# Reviewing changes to a minibinder for a rhodanese domain-containing protein

Target, a rhodanese domain-containing protein: MGNISSINKVNYAYVQKCISNANEKILLINTLDYDKQECLIKNTITASNEEEIINKYLKGNKSIKILIYGENCSDNKVISKYNQLYKLGFINLYVYLGGIFEWLLLQDIYGDDEFPTTSKIIDLLKYGGHTKIIK

Starting binder: MRRPIVFSKEERERAASLLTAHGGDPDAWYEALMEYLASRPELREYSDDPEELVDAFFDDIRRRRRARQ

In silico complex, binder last:
Amino acid sequence: MGNISSINKVNYAYVQKCISNANEKILLINTLDYDKQECLIKNTITASNEEEIINKYLKGNKSIKILIYGENCSDNKVISKYNQLYKLGFINLYVYLGGIFEWLLLQDIYGDDEFPTTSKIIDLLKYGGHTKIIK
Amino acid sequence: MRRPIVFSKEERERAASLLTAHGGDPDAWYEALMEYLASRPELREYSDDPEELVDAFFDDIRRRRRARQ
């Protein structure tokens, strides 16, 4: 338990479904740096609000669905966050490995309605990290 | 010549499908994207350097996003 192969991984379509499902409470959290919180997948809990919200559910409903994403699939903070929450007793955890980078690329093609975010951003390479993609 | 390259929706959709085929991994995708763009004969007229074509691809994205602003 706790190795990478046992982690519940989801694709972008699952995230779209979670966002559109008004009947199910879902916590969408991110591992982006503090200075990269301006543009998040719609309904994402900001990093500054995360601890308060998680602590509320920690004392109540640990079966709440929590979906975790980072910058892209190389963002190791996602796995660390998953393991942290798992050790706290949360049982309904999911990881979107494509992250905000994949989401923004798909948004450019299919539009804001299908890939909503909390704000608009011009340069999606900001979320590519230290990859070869950048110059 | 430094004319902006405008990428078709088909080309952009192919680029996105390459990312998902590589599990959202930007490094693996970067390699696949370079190969794809370099394989397009019509793009060779702008550059024979795959890295410049990828730069142009992202410049085109930035132009589209700025225009929607």

Every structure and binding outcome described here came from prediction, and nothing was tested in the laboratory.

## Trial 1: E13I/G24V/P26K

E13I/G24V/P26K sharply reduced predicted binding, so the starting design remained the incumbent. The binder's P26, in helix 2, had rested against target N72 and F101, whereas K26 found no stable partner. Loop residue V24 reached target F101, but the binder shifted, its L19 left target F101 and E102, and position 13 lost target Y110. A flexible, charged lysine may have suited the surface beside F101 poorly, although no change was isolated.

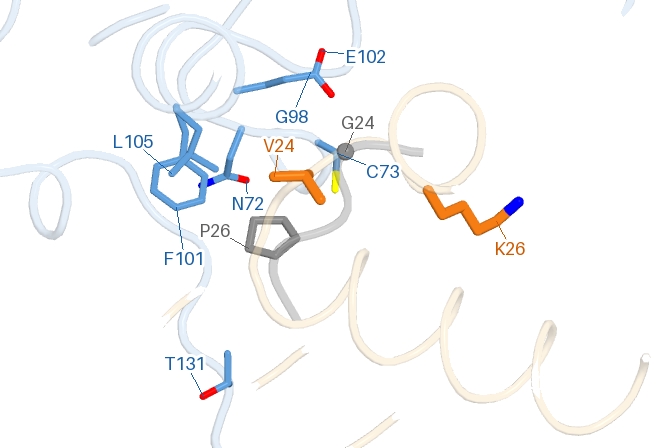
G24V/P26K near target N72, C73 and F101, with old side chains gray, new ones orange and target residues blue. Each close-up shows one of several predicted models, with close polar atoms joined by dashes; some don't hold up in repeat predictions, and the text doesn't count them.

## Trial 2: E13I/D55E

Predicted binding improved with E13I/D55E, which became the incumbent. In binder helix 1, I13 packed against target I109, a hydrophobic pairing that replaced the glutamate's contact with Y110. In helix 4, the longer E55 formed a salt bridge to target K135, where aspartate had made no lasting contact. Either could have helped. Since E13I also appeared in trial 1, it evidently did not decide the outcome alone.

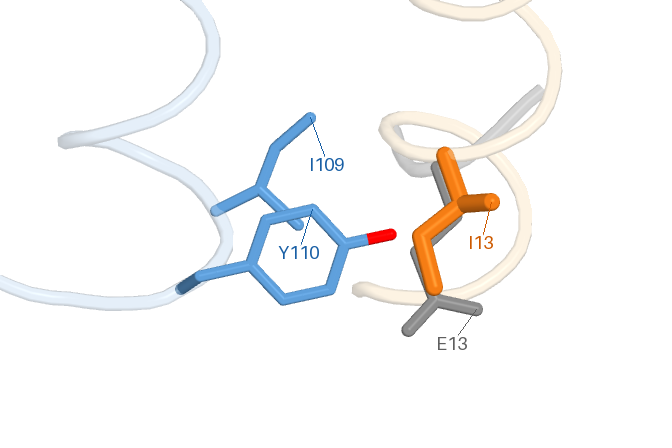
E13I beside target I109 and Y110.

## Trial 3: R62Q/R66A

R62Q/R66A reduced predicted binding and was dropped. Both helix 4 positions still touched target I122, but the salt bridge from position 62 to target D123 became a neutral hydrogen bond. The lost charge pairing, or alanine's smaller surface against I122, could have been responsible.

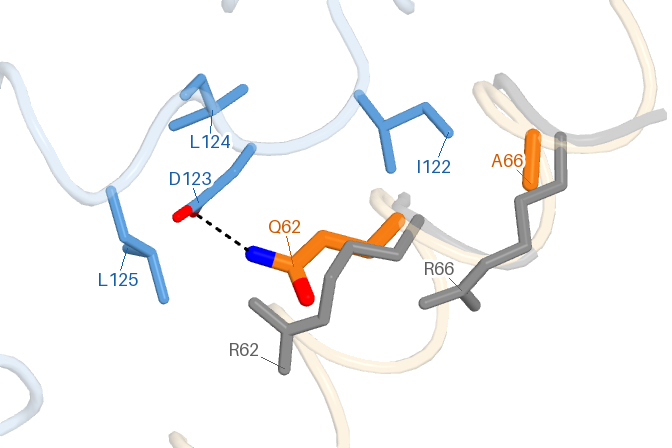
R62Q/R66A alongside target I122 and D123.

## Trial 4: H22P/P26L/R62Q

With H22P/P26L/R62Q, predicted binding improved, and all three changes entered the incumbent. Binder L26 kept proline's contacts with target N72, F101 and G128 and added a backbone hydrogen bond to S74. Unlike proline, leucine has a backbone NH to donate, which offered a plausible explanation. Loop position 22 had no steady target contact before or after, and Q62 retained only target I122. Giving up the D123 salt bridge was therefore affordable here, which shifted suspicion for trial 3 toward R66A.

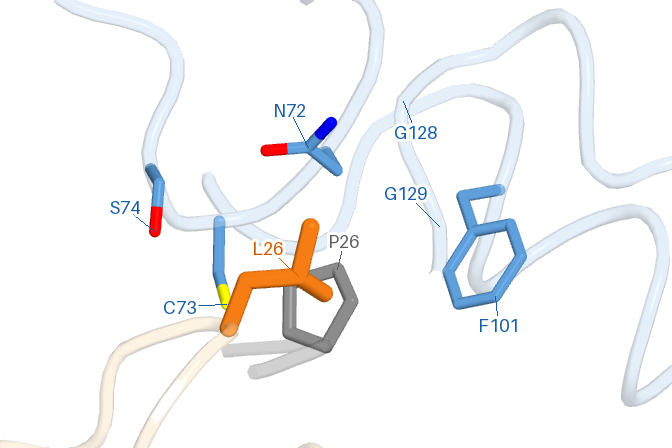
P26L among target N72, S74, F101 and G128.

## Trial 5: E55K/F58M

Predicted binding fell steeply with E55K/F58M, and the incumbent stood. In binder helix 4, F58 had packed against target F101 and L125, while M58 reached only L125. K55 lost the contact that glutamate had been making with target I133. Removing an aromatic ring from a hydrophobic cluster seemed the likelier cause, though the charge reversal came with it.

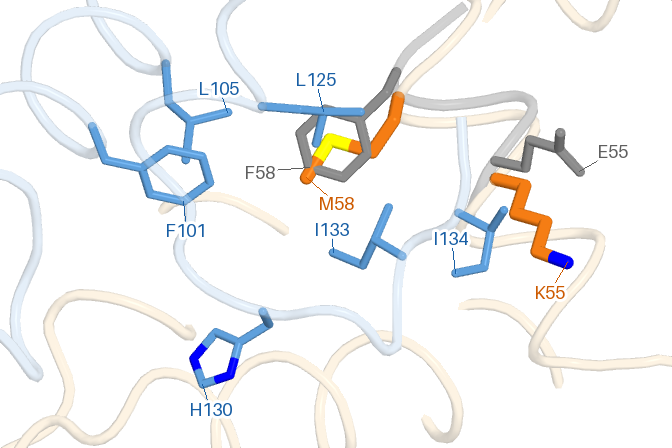
E55K/F58M near target F101, L125 and I133.

## Trial 6: R12K/F58P

R12K/F58P greatly reduced predicted binding and was rejected. The variant could not be placed on the target with confidence, so its contacts were unknown. Binder R12 had formed a salt bridge with target D108 and packed on I109. Lysine preserved that charge, but proline removed the ring that had met target F101 and L125 and probably disrupted helix 4.

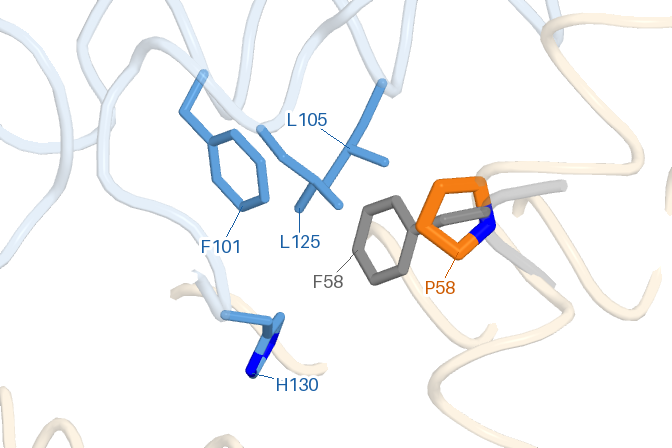
F58P, laid onto the incumbent's pose, near target F101 and L125.

## Trial 7: E55R/R65K

E55R/R65K left predicted binding essentially unchanged and was not adopted. In helix 4, binder R65 had hydrogen-bonded to target Q107 and the backbones of L104 and I121 while packing on I122 and L124. K65 kept the Q107, L104 and I122 contacts, apparently enough of the network. R55 only grazed target I133. That a positive charge was tolerated at 55 pointed further toward F58M as the problem in trial 5.

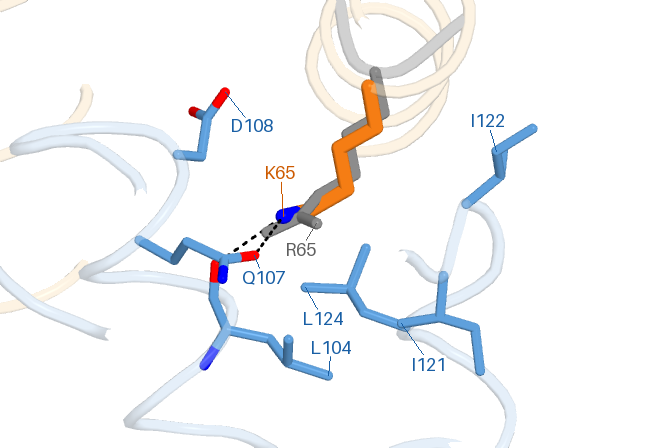
R65K among target L104, Q107, I121 and I122.

## Trial 8: L26R/R65M

Predicted binding was reduced by L26R/R65M, so neither change was kept. Binder R26 touched target G129 but gave up all of leucine's contacts, including the S74 hydrogen bond. M65, with no side-chain donor, lost every hydrogen bond at its site and touched only target L124. Either loss could have accounted for the decline.

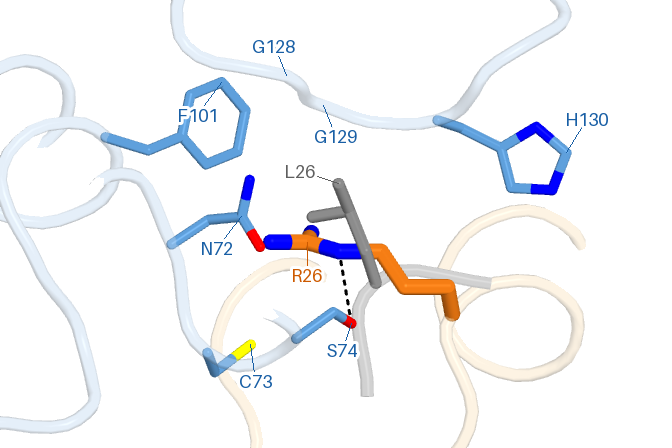
L26R near target N72, S74, F101 and G129.

## Trial 9: T20K/Q62W

T20K/Q62W made no appreciable difference to predicted binding, and the incumbent stayed. In binder helix 1, T20 had merely brushed target E102, and lysine established no salt bridge there. W62 lay against target I122 as glutamine had, its larger ring finding no additional partner.

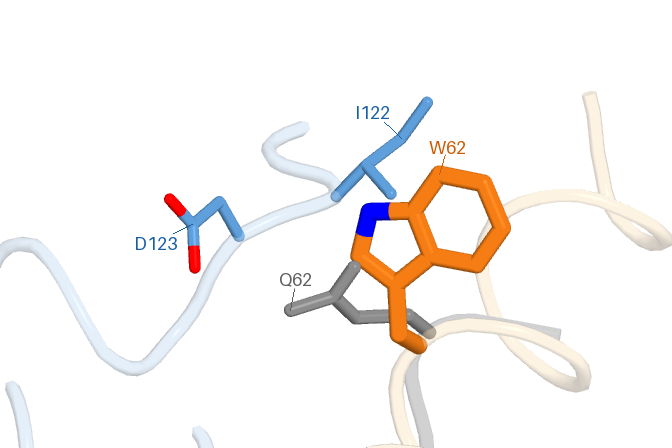
Q62W beside target I122 and D123.

## Trial 10: E55D/R68E

Predicted binding held about level with E55D/R68E, which was set aside. Binder D55 lost target I133 and only skimmed K132. At the end of helix 4, E68 gave up arginine's salt bridge, modelled here with target D112, and hardly reached K120. Both original contacts appeared dispensable, perhaps because they lay at the edge of the interface.

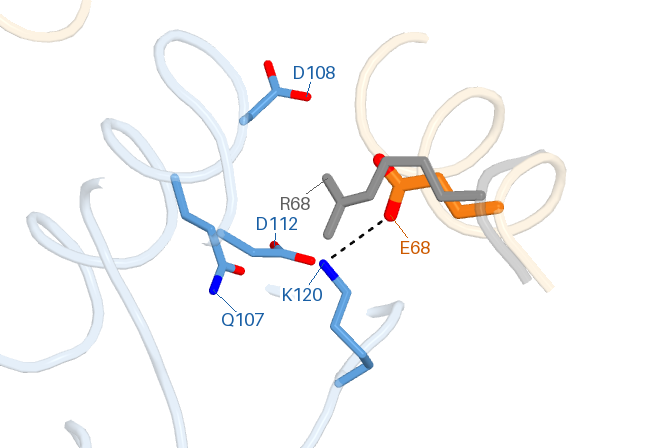
R68E near target D108, D112 and K120.

## Trial 11: A16V/W29N

A16V/W29N improved predicted binding and became the incumbent. In binder helix 1, A16 had scarcely reached target L106 and I109, whereas valine packed against both and L105, plausibly filling a hydrophobic gap. In helix 2, N29 surrendered tryptophan's contacts with target F101 and L105. Meanwhile, binder L19 gained target L105, and Y30 gained G129 and a hydrogen bond to the G128 backbone. Removing the bulky ring may have let these neighbors settle, so valine could not take sole credit.

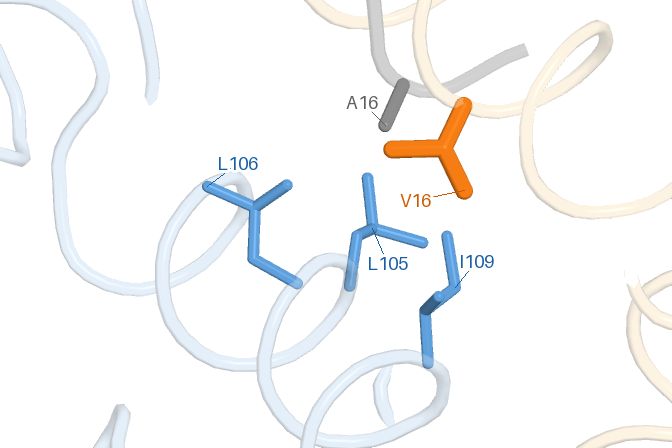
A16V facing target L105, L106 and I109.

## Trial 12: I13A/L26P

I13A/L26P lowered predicted binding and was discarded. Binder A13 was too short to pack well against target I109. P26 moved away from target N72 and F101 toward G129 and H130, trading the backbone hydrogen bond with S74 for one with H130. Binder Y30 lost its G128 bond and F58 lost target F101, and new bonds from binder D27 to target T131 apparently did not compensate.

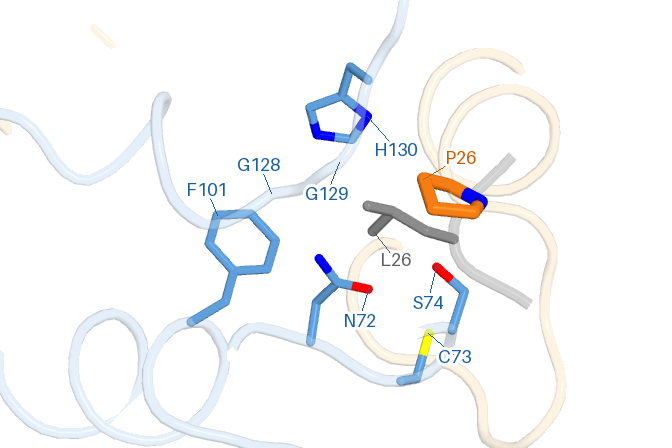
L26P near target S74, F101, G129 and H130.

## Trial 13: G24Q/R66K

With G24Q/R66K, predicted binding was practically unchanged, and the incumbent was retained. Binder Q24 stayed at the fringe of target C73, like glycine, and K66 packed on target I122, like arginine. Lysine's long aliphatic stem probably supplied a similar surface.

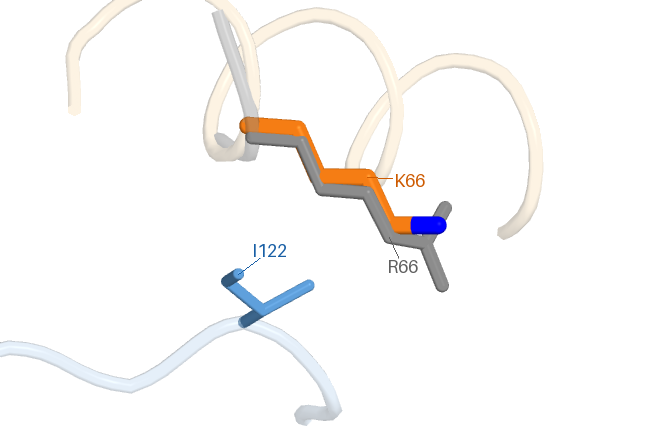
R66K next to target I122.

## Trial 14: G24L/E51M/Q62Y

G24L/E51M/Q62Y gave about the same predicted binding and was not carried forward. Binder L24 made no persistent target contact. In helix 4, M51 added target K132 to the existing I133 contact, while Y62 extended from target I122 to L125 and hydrogen-bonded to D123. The contacts did not explain why this broader coverage brought no gain.

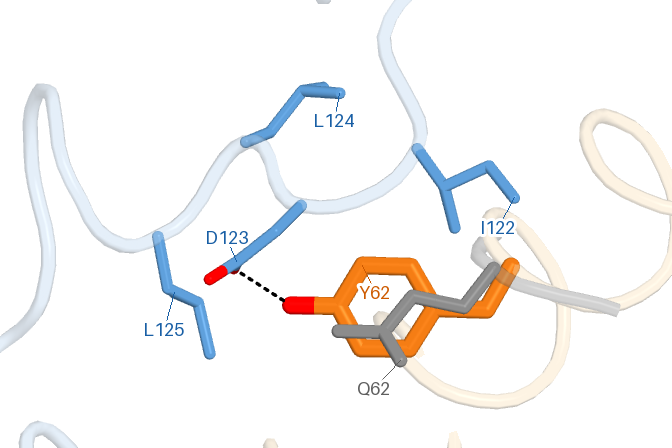
Q62Y beside target I122, D123 and L125.

## Trial 15: I13T/L19I/R66P

A large drop in predicted binding followed I13T/L19I/R66P, leaving the incumbent in place. The smaller, more polar T13 largely lost target I109, and binder position 19 switched from target L105 to F101. P66 kept little contact with target I122 and may have distorted helix 4 beside R65. Binder R12 and Y30 also lost their hydrogen bonds to the target backbone. The damage was too widespread to assign to one change.

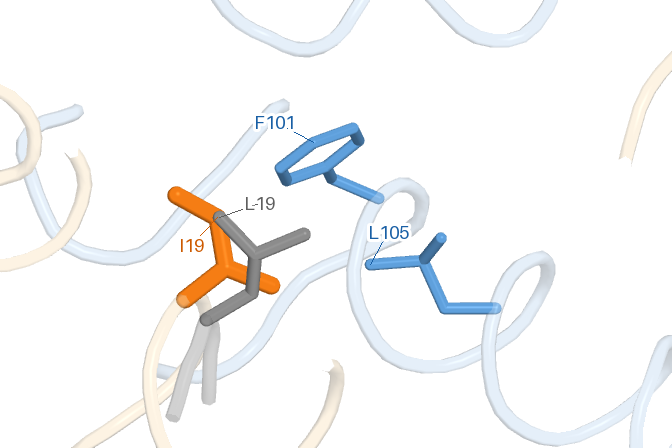
L19I near target F101 and L105.

## Trial 16: L26I/Q62R

Predicted binding stayed much the same with L26I/Q62R, and the incumbent remained. Binder I26 preserved the packing on target N72 and F101 and the S74 backbone hydrogen bond, suggesting that either branched hydrophobic residue fitted. R62 restored the salt bridge to target D123 without evident benefit.

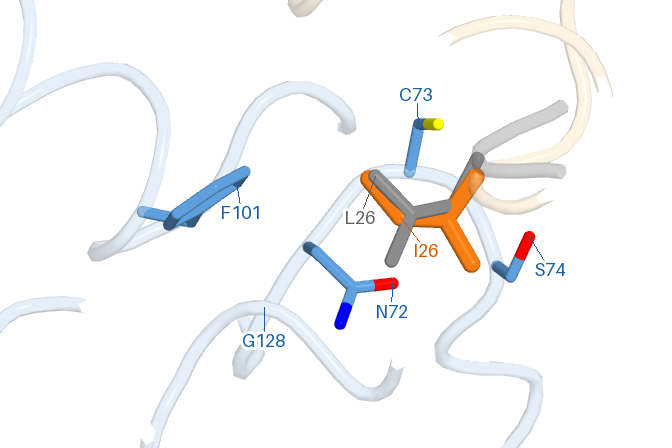
L26I among target N72, C73, S74 and F101.

## The final design

The best design was the incumbent from trial 11, carrying E13I/A16V/H22P/P26L/W29N/D55E/R62Q. Its predicted binding was greatly improved over the start, and its interface was modelled with confidence.

Final sequence: MRRPIVFSKEERIRAVSLLTAPGGDLDANYEALMEYLASRPELREYSDDPEELVEAFFDDIQRRRRARQ

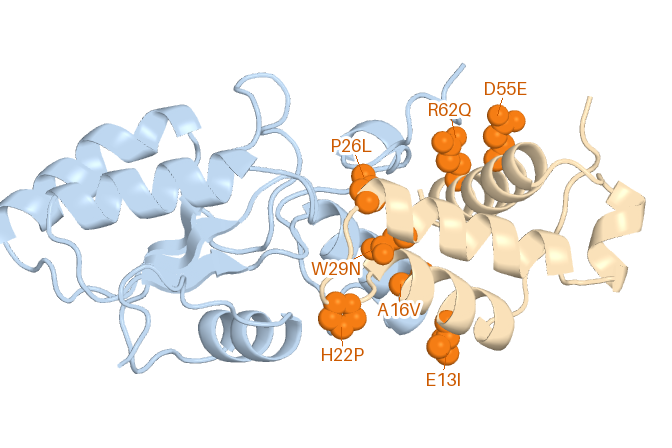
The final complex, with the target pale blue, the binder pale orange and side chains that differ from the start as orange spheres.

## What the target wanted from a binder

The predictions favored hydrophobic coverage of two neighboring target surfaces, though every trial combined changes and each preference was an inference. Target L105, L106 and I109 were best met by binder I13, V16 and L19. Around target F101, the favored side chains were leucine or isoleucine at binder position 26, with a backbone hydrogen bond to target S74, and phenylalanine at 58, which also reached target L125. Tryptophan at 29 was dispensable alongside V16.

Polar contacts framed this packing. Binder position 65 favored a long, positive donor, arginine or lysine, for target Q107 and the L104 backbone, and position 66 a long side chain against target I122. Binder R12 paired with target D108, and Y30 bonded to the target G128 backbone, although neither had its importance established.

Binder positions 55, 62 and 68 tolerated substitution, and extra contacts with target D123 brought no predicted gain. The changes to avoid, each seen only in variants with reduced predicted binding, were lysine or arginine at 26, alanine or threonine at 13, methionine at 58 or 65, alanine at 66, and proline within helix 4.